# Nanobody interface design against elongation factor 1-beta

Target, elongation factor 1-beta (possibly a single domain): MGEVIIGFKIYPKAVETDLEQLRGEIGKGLPSQARVHMSRFEPIAFGLNALLMDIIIPEQGELADKVEEIIRSNANVENVEVLSQRRVLKL

Starting binder, a 122-residue nanobody (VHH): QVQLVESGGGLVQAGGSLRLSCAASGRTDSINAVGWFRQAPGKERDIVAAILLGLGLTYYADSVKGRFTISRDNAKNTVYLQMNSLKPEDTAVYYCNAFYDDSGSGEYWNSWGQGTQVTVSS

In silico complex, binder last:
Amino acid sequence: MGEVIIGFKIYPKAVETDLEQLRGEIGKGLPSQARVHMSRFEPIAFGLNALLMDIIIPEQGELADKVEEIIRSNANVENVEVLSQRRVLKL
Amino acid sequence: QVQLVESGGGLVQAGGSLRLSCAASGRTDSINAVGWFRQAPGKERDIVAAILLGLGLTYYADSVKGRFTISRDNAKNTVYLQMNSLKPEDTAVYYCNAFYDDSGSGEYWNSWGQGTQVTVSS
């Protein structure tokens, strides 16, 4: 069974949204099979930043959708885009 | 280059409404975002509202949320700020700013309009 890395670009609800806190909330809300591979903040415009998170999950079709739904349902998330999805090959 | 012209300011009584327009010309296809800012006398220029043109996402300062609406008309290359339920503390010069990418350069640019005065009397 392989793993996939999914890159999410997460748009906060407001300019004032605390992205450090949002990152922590999302991480805590992930299912036990998921883990954060990396995260960073990316400027968008006018002081607004997006939260980028790469999340590793087992290759199970419903799990990717579940993770996206958890992120999208967070009260401090306005929108989320999937930037990338790739398999992690074990060698 | 991007040029911006604001219009629609004026004097209005508290509780009234105004609609500001920000007309863009030049390389309007390169604009990524448009923001409305305001500056009251003796204060810094603060963001009021923004629209991300690619996704259509809109953002508002807490002080105007529920009262102001930013929107766009792509056919006219114009961004609007509808201001309802105006209060004396909304009195300021309002500026629009276009944030755009000079294609192929990797540099970002800002263009400001000249500003339009909004005065809300009690």
């Amino acid at each position: 069974m392989g793993e996939v890395i999914i890159g999410f670009k997460i748009y906060p609800k407001a300019v004032e949204t605390d992205l450090e806190q949002l990152r922590g909330e999302i991480g805590k809300g992930l299912p036990s099979q998921a883990r954060v591979h990396m995260s960073r903040f990316e400027p968008i415009a006018f002081g607004l930043n997006a939260l980028l998170m790469d999340i590793i999950i087992p290759e199970q079709g419903e799990l990717a959708d579940k993770v996206e739904e958890i992120i999208r349902s967070n009260a401090n998330v306005e929108n989320v885009e999937v930037l990338s999805q790739r398999r992690v090959l074990k060698l | 280059q991007v040029q911006l012209v604001e219009s629609g300011g004026g004097l209005v009584q508290a509780g009234g409404s105004l609609r500001l327009s920000c007309a863009a010309s030049g390389r309007t296809d390169s604009i990524n975002a448009v923001g409305w800012f305001r500056q009251a006398p003796g204060k810094e220029r603060d963001i009021v509202a923004a629209i991300l043109l690619g996704l259509g996402l809109t953002y508002y300062a807490d002080s105007v949320k529920g009262r102001f609406t930013i929107s766009r008309d792509n056919a006219k290359n114009t961004v609007y700020l509808q201001m309802n339920s105006l209060k004396p503390e909304d009195t300021a010069v309002y500026y629009c700013n276009a944030f755009y990418d000079d294609s192929g350069s990797g540099e970002y640019w800002n263009s400001w309009g000249q500003g339009t005065q909004v005065t809300v009397s009690s």

The site spans strands and loops of the target. Its loop residue Phe46 initially lies among binder Ala33, Phe37, Ile47, Ala50, Asn97 and Phe99. The binder's CDR2 covers the target's strand residues Tyr11, Ile44, Leu48, Glu78, Asn79 and Glu81 and reaches the loop at Lys13 and Ala14.

Numbering is sequential along each chain and follows no antibody scheme. All structures and binding changes are computed predictions, unconfirmed by measurement. Each design makes replacements in the binder and is compared with the current lead, initially the starting sequence.

## 1. Leu57Ser + Asn97Ser

Leu57 in CDR2 rests on target Tyr11, Glu78 and Asn79, while Asn97 in CDR3 touches target Phe46. The modelled interface deteriorates, and no reliable binding pose emerges. Both side chains shrink, so lost packing is plausible at either position.

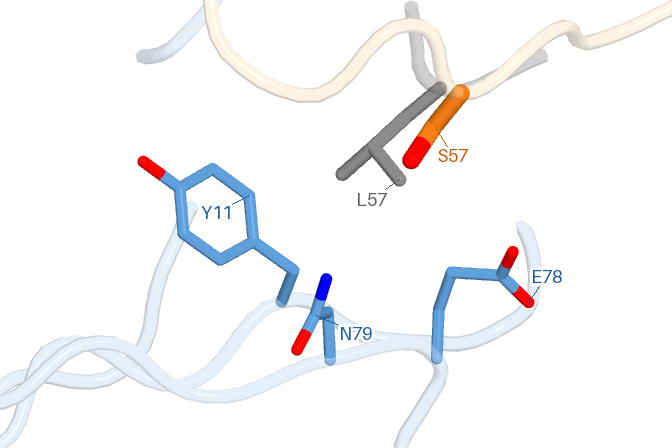
Leu57Ser beside target Tyr11, Glu78 and Asn79, with the old side chain gray, the new one orange and target residues blue. Each close-up shows one of several predicted models, with close polar atoms joined by dashes; the discussion ignores those that don't recur across predictions.

## 2. Leu52Thr

Leu52 in CDR2 lies against target Tyr11 and Ile44. The replacement is predicted to destabilize the complex greatly, leaving its geometry uncertain. Shorter and more polar, threonine probably covers this hydrophobic pair poorly.

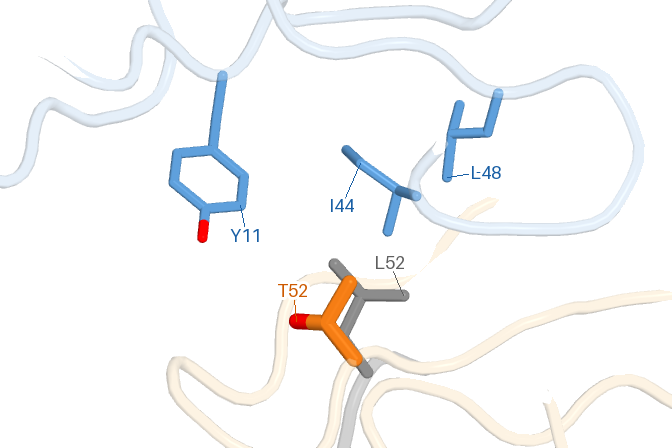
Leu52Thr near target Tyr11, Ile44 and Leu48.

## 3. Leu52Phe

The same leucine, bridging target Tyr11 and Ile44, becomes aromatic. This design is inferior by the score and cannot be placed confidently. Hydrophobicity alone seems insufficient, and a rigid ring may fit the space badly.

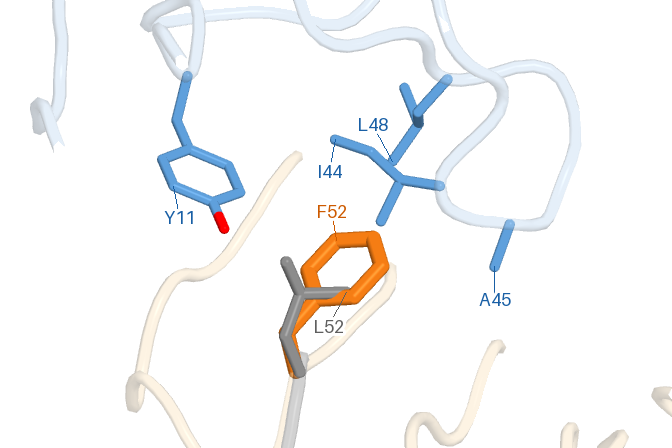
Leu52Phe with target Tyr11, Ile44, Ala45 and Leu48.

## 4. Leu55Arg + Phe99Leu

Leu55 in CDR2 contacts target Tyr11 and Glu81, and Phe99 in CDR3 covers target Ala45 and Phe46. Together the replacements are predicted to be deleterious. Arginine could in principle pair with Glu81, but there is no dependable pose to show this or to indicate which replacement is responsible.

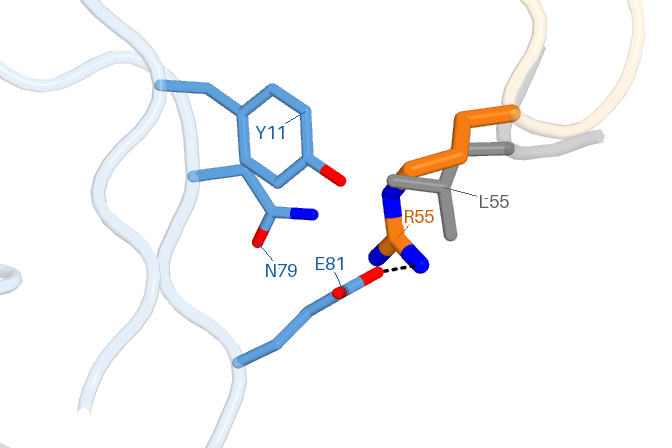
Leu55Arg near target Tyr11, Asn79 and Glu81.

## 5. Ala33Ser + Tyr59His

Ala33 in CDR1 touches target Phe46. Tyr59 in CDR2 hydrogen-bonds to the backbone of target Pro12 and leans on Lys13, Ala14 and Leu48. The modelled interface deteriorates sharply, with no trustworthy arrangement of the chains. Both replacements add polarity beside nonpolar groups, a possible cost at either site.

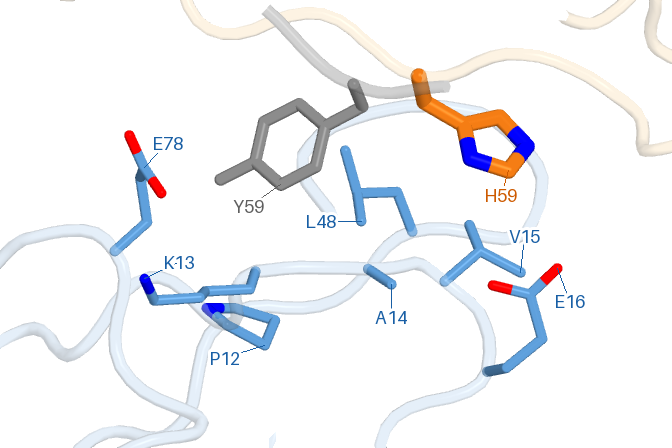
Tyr59His with target residues including Pro12, Lys13, Ala14 and Leu48.

## 6. Tyr59Ile + Phe99Tyr

Tyr59 holds the hydrogen bond to target Pro12 and meets Lys13, Ala14 and Leu48, while Phe99 sits on target Ala45 and Phe46. The pair is predicted to stabilize the complex, and this design becomes the current lead.

Ile59 gives up the hydrogen bond and nestles against target Ala14, Val15 and Leu48. Tyr99 keeps its predecessor's partners. In the framework, binder Ile47 reaches target Val15, Tyr60 forms a backbone-to-backbone hydrogen bond with Val15, and Asp62 gains a backbone hydrogen bond to target Glu16. A compact residue at 59 may let this loop settle closer, although the two replacements are not separated here.

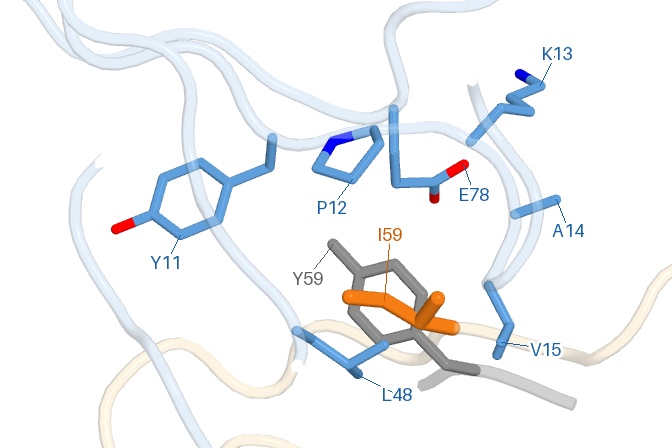
Tyr59Ile with target residues including Pro12, Ala14, Val15 and Leu48.

## 7. Ala33Tyr + Gly35Ile

In CDR1, Ala33 contacts target Phe46 and Gly35 only grazes it. The design is far inferior by the score and has no well-defined pose. Adding a ring and a branched side chain together may overcrowd the space around Phe46.

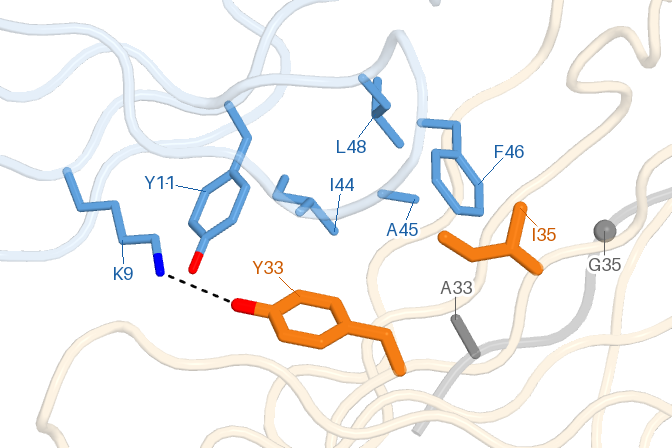
Ala33Tyr + Gly35Ile with target residues including Tyr11, Ile44, Ala45 and Phe46.

## 8. Tyr99Asp

Tyr99 lies over target Ala45 and Phe46. The replacement is predicted to be neutral, so the current lead keeps tyrosine. Aspartate touches the same residues, suggesting that a ring is not essential here.

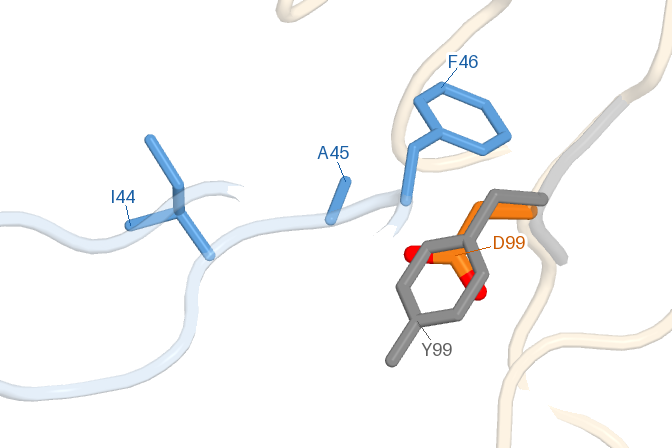
Tyr99Asp beside target Ile44, Ala45 and Phe46.

## 9. Leu57Ile

In the current lead, Leu57 contacts target Tyr11 and Asn79. With isoleucine the modelled interface improves, and the replacement is carried forward. The partners are unchanged, so contacts do not explain the gain. Isoleucine's branching near the backbone may favor an extended conformation while preserving hydrophobic cover.

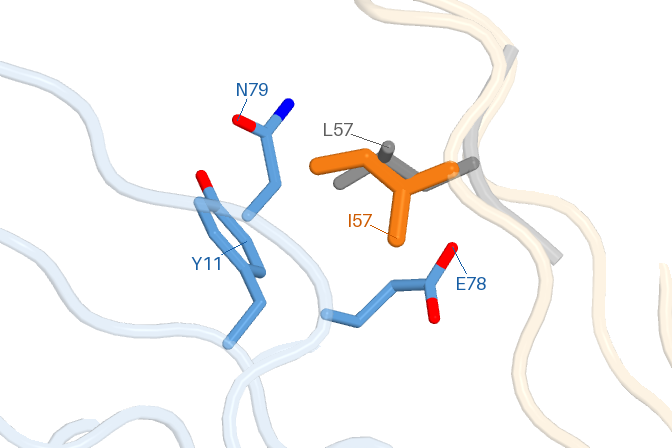
Leu57Ile beside target Tyr11, Glu78 and Asn79.

## 10. Gly35Leu + Asn97Met

Gly35 scarcely reaches target Phe46, whereas Asn97 rests against it. The score is essentially unchanged, and neither replacement is kept.

Leu35 meets target Ala45, and Met97 stays on Phe46. Binder Ile47, Ile59 and Lys65 pick up target Gly47, Pro12 and Ala14, respectively. However, binder Ala33 and Ile47 leave Phe46, and Ile47 also leaves target Leu48. Gains and losses apparently cancel.

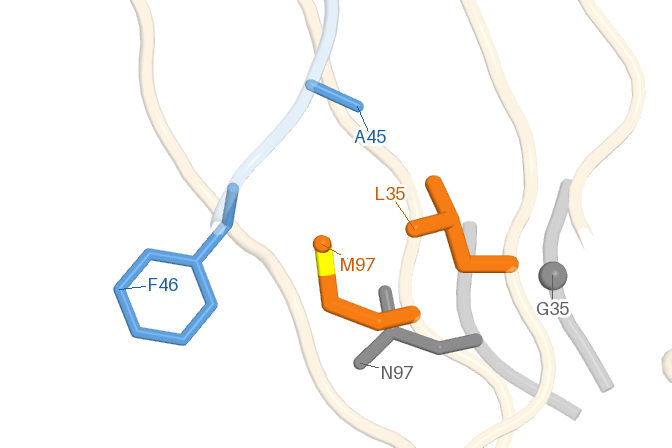
Gly35Leu + Asn97Met with target Ala45 and Phe46.

## 11. Ala33Trp

Ala33 touches only target Phe46. Tryptophan is predicted to be neutral and is not retained. Its ring spreads over target Tyr11, Ile44, Ala45 and Phe46, but binder Leu52 loses Tyr11 and Ile44, and Ile59 loses target Leu48. It seems to take over existing packing with little net gain.

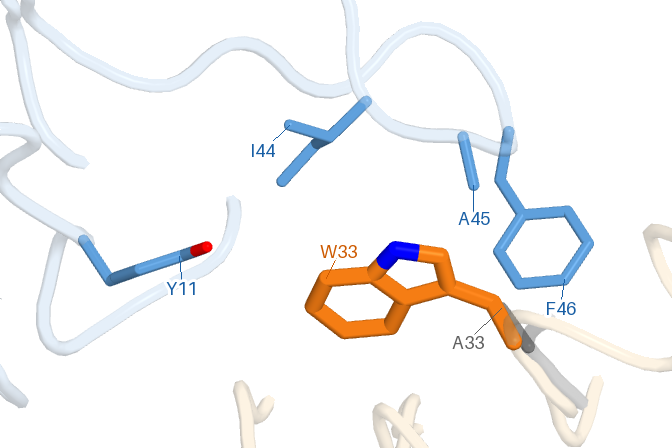
Ala33Trp with target Tyr11, Ile44, Ala45 and Phe46.

## 12. Leu55Tyr

Leu55 spans target Tyr11 and Glu81. The design is inferior to the current lead by the score. Tyr55 keeps Glu81 but misses Tyr11, perhaps because its larger ring cannot tuck in as leucine does.

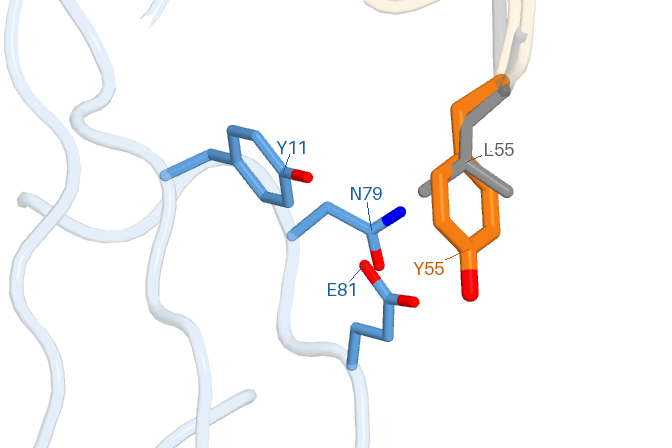
Leu55Tyr near target Tyr11, Asn79 and Glu81.

## 13. Leu52Ser

Leu52 still covers target Tyr11 and Ile44. Serine is predicted to be strongly deleterious, and no credible pose results. As with threonine, a small polar side chain probably leaves this patch unfilled.

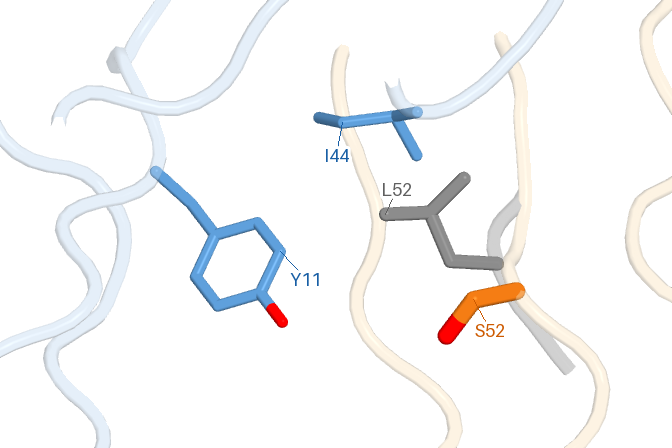
Leu52Ser beside target Tyr11 and Ile44.

## 14. Ile59Tyr + Ser103Tyr

Ile59 sits against target Ala14, Val15 and Leu48, while Ser103 in CDR3 has no persistent target contact. The modelled interface deteriorates markedly.

Tyr59 touches target Pro12, Lys13, Ala14 and Leu48, but not Val15. Binder Tyr60 loses its backbone hydrogen bond to Val15, and Ile47 and Ile57 lose target Leu48 and Asn79, respectively. Tyr103 also makes no lasting contact, so the likelier cause is the ring at 59 holding the target loop away, consistent with design 6.

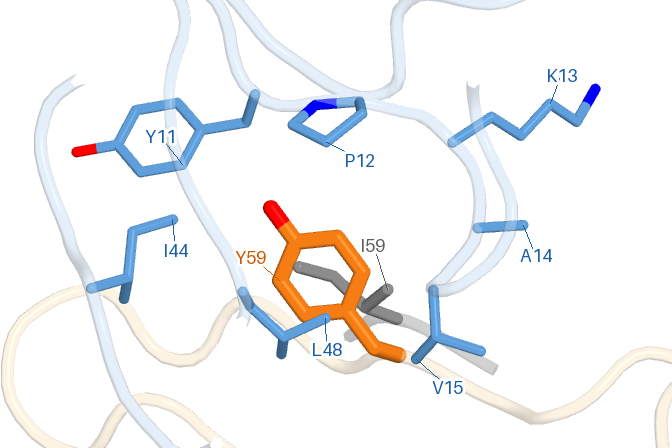
Ile59Tyr with target residues including Pro12, Lys13, Ala14, Val15 and Leu48.

## 15. Leu52Gly + Ile59Leu

Leu52 engages target Tyr11 and Ile44, and Ile59 engages target Ala14, Val15 and Leu48. The combination is predicted to destabilize the complex severely, leaving the pose unresolved. Removing the side chain at 52 could suffice, given the other results there, so Leu59 cannot be judged separately.

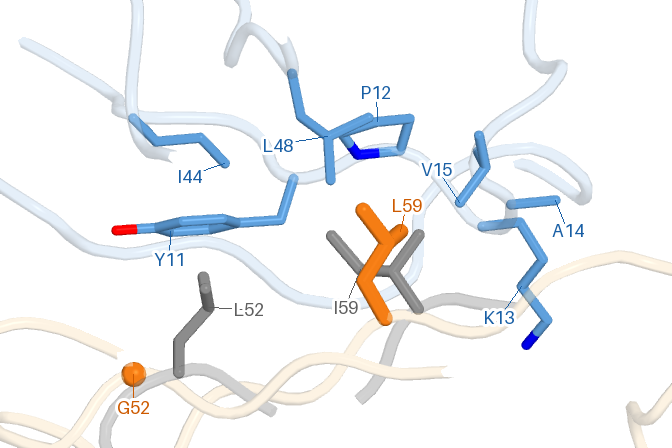
Leu52Gly + Ile59Leu with target residues including Tyr11, Ala14, Val15, Ile44 and Leu48.

## 16. Ala33Phe

Ala33 borders target Phe46. By the score, phenylalanine is far inferior. It lies on target Ile44 and Ala45 instead, and binder Ile47, Ala50 and Asn97 all lose Phe46. Binder Ile59, Lys65 and Tyr99 gain target Pro12, Ala14 and Ile44, respectively, apparently without compensating. The ring may dislodge Phe46, which the larger but tolerated tryptophan still touches.

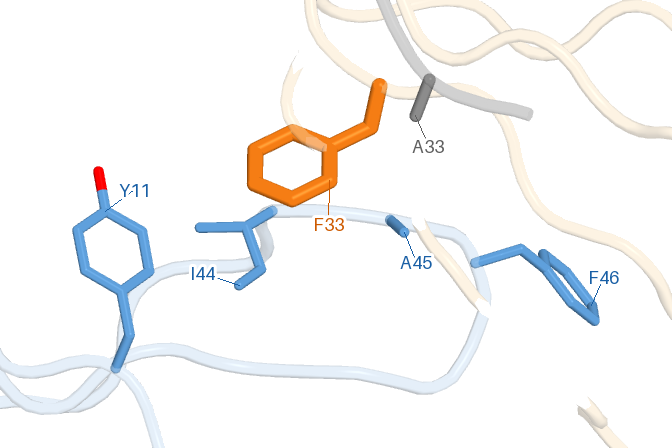
Ala33Phe with target Tyr11, Ile44, Ala45 and Phe46.

## 17. Gly35Met

Gly35, lacking a side chain, makes only marginal contact with target Phe46. Methionine is predicted to be strongly beneficial and joins the current lead.

Met35 reaches target Ala45, Phe46 and Leu48. Binder Ala33 shifts from Phe46 to Ala45, Ile47 trades Phe46 and Leu48 for target Gly47, and Ile59 adds target Pro12. A flexible, unbranched chain probably fills the gap above glycine. Leucine in design 10 reaches only Ala45, though that design carries a second replacement.

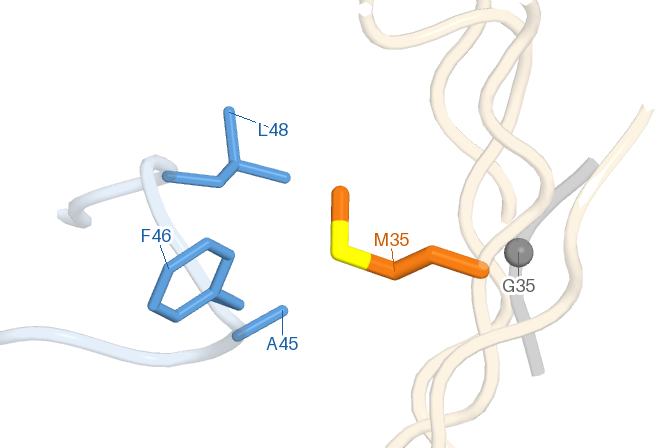
Gly35Met with target Ala45, Phe46 and Leu48.

## Final design

The best design is design 17, which carries Gly35Met + Leu57Ile + Tyr59Ile + Phe99Tyr. It is far superior to the start by the score, and its interface is modelled with confidence.

Final sequence: QVQLVESGGGLVQAGGSLRLSCAASGRTDSINAVMWFRQAPGKERDIVAAILLGLGITIYADSVKGRFTISRDNAKNTVYLQMNSLKPEDTAVYYCNAYYDDSGSGEYWNSWGQGTQVTVSS

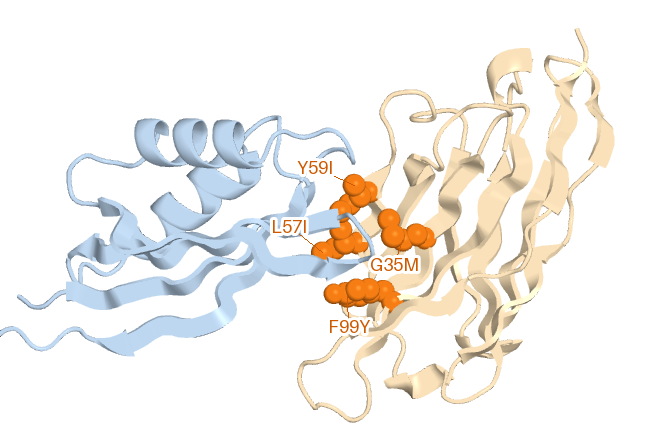
The whole final complex, with the target pale blue, the binder pale orange and side chains differing from the start as orange spheres.

## What the target wants from a binder

The predictions favor hydrophobic side chains of fitting shape. Around target Ala45, Phe46 and Leu48, they favor flexible methionine at binder position 35, with Phe37, Tyr99, Asn110 and Trp112 completing the surroundings of Phe46. Position 99 also tolerates aspartate. Alanine suffices at 33, where no tested ring brings a predicted gain.

On target Tyr11 and Ile44, the favored residue is Leu52, as every alternative tried is predicted to be deleterious. Isoleucine is preferred at 57, against Tyr11 and Asn79, and leucine over tyrosine at 55, beside Glu81. At the target's Ala14 to Glu16 loop, compact Ile59 accompanies backbone hydrogen bonds from binder Tyr60 and Asp62.

The models argue against small, polar or aromatic residues at 52, tyrosine at 59, and bulk that merely displaces existing packing.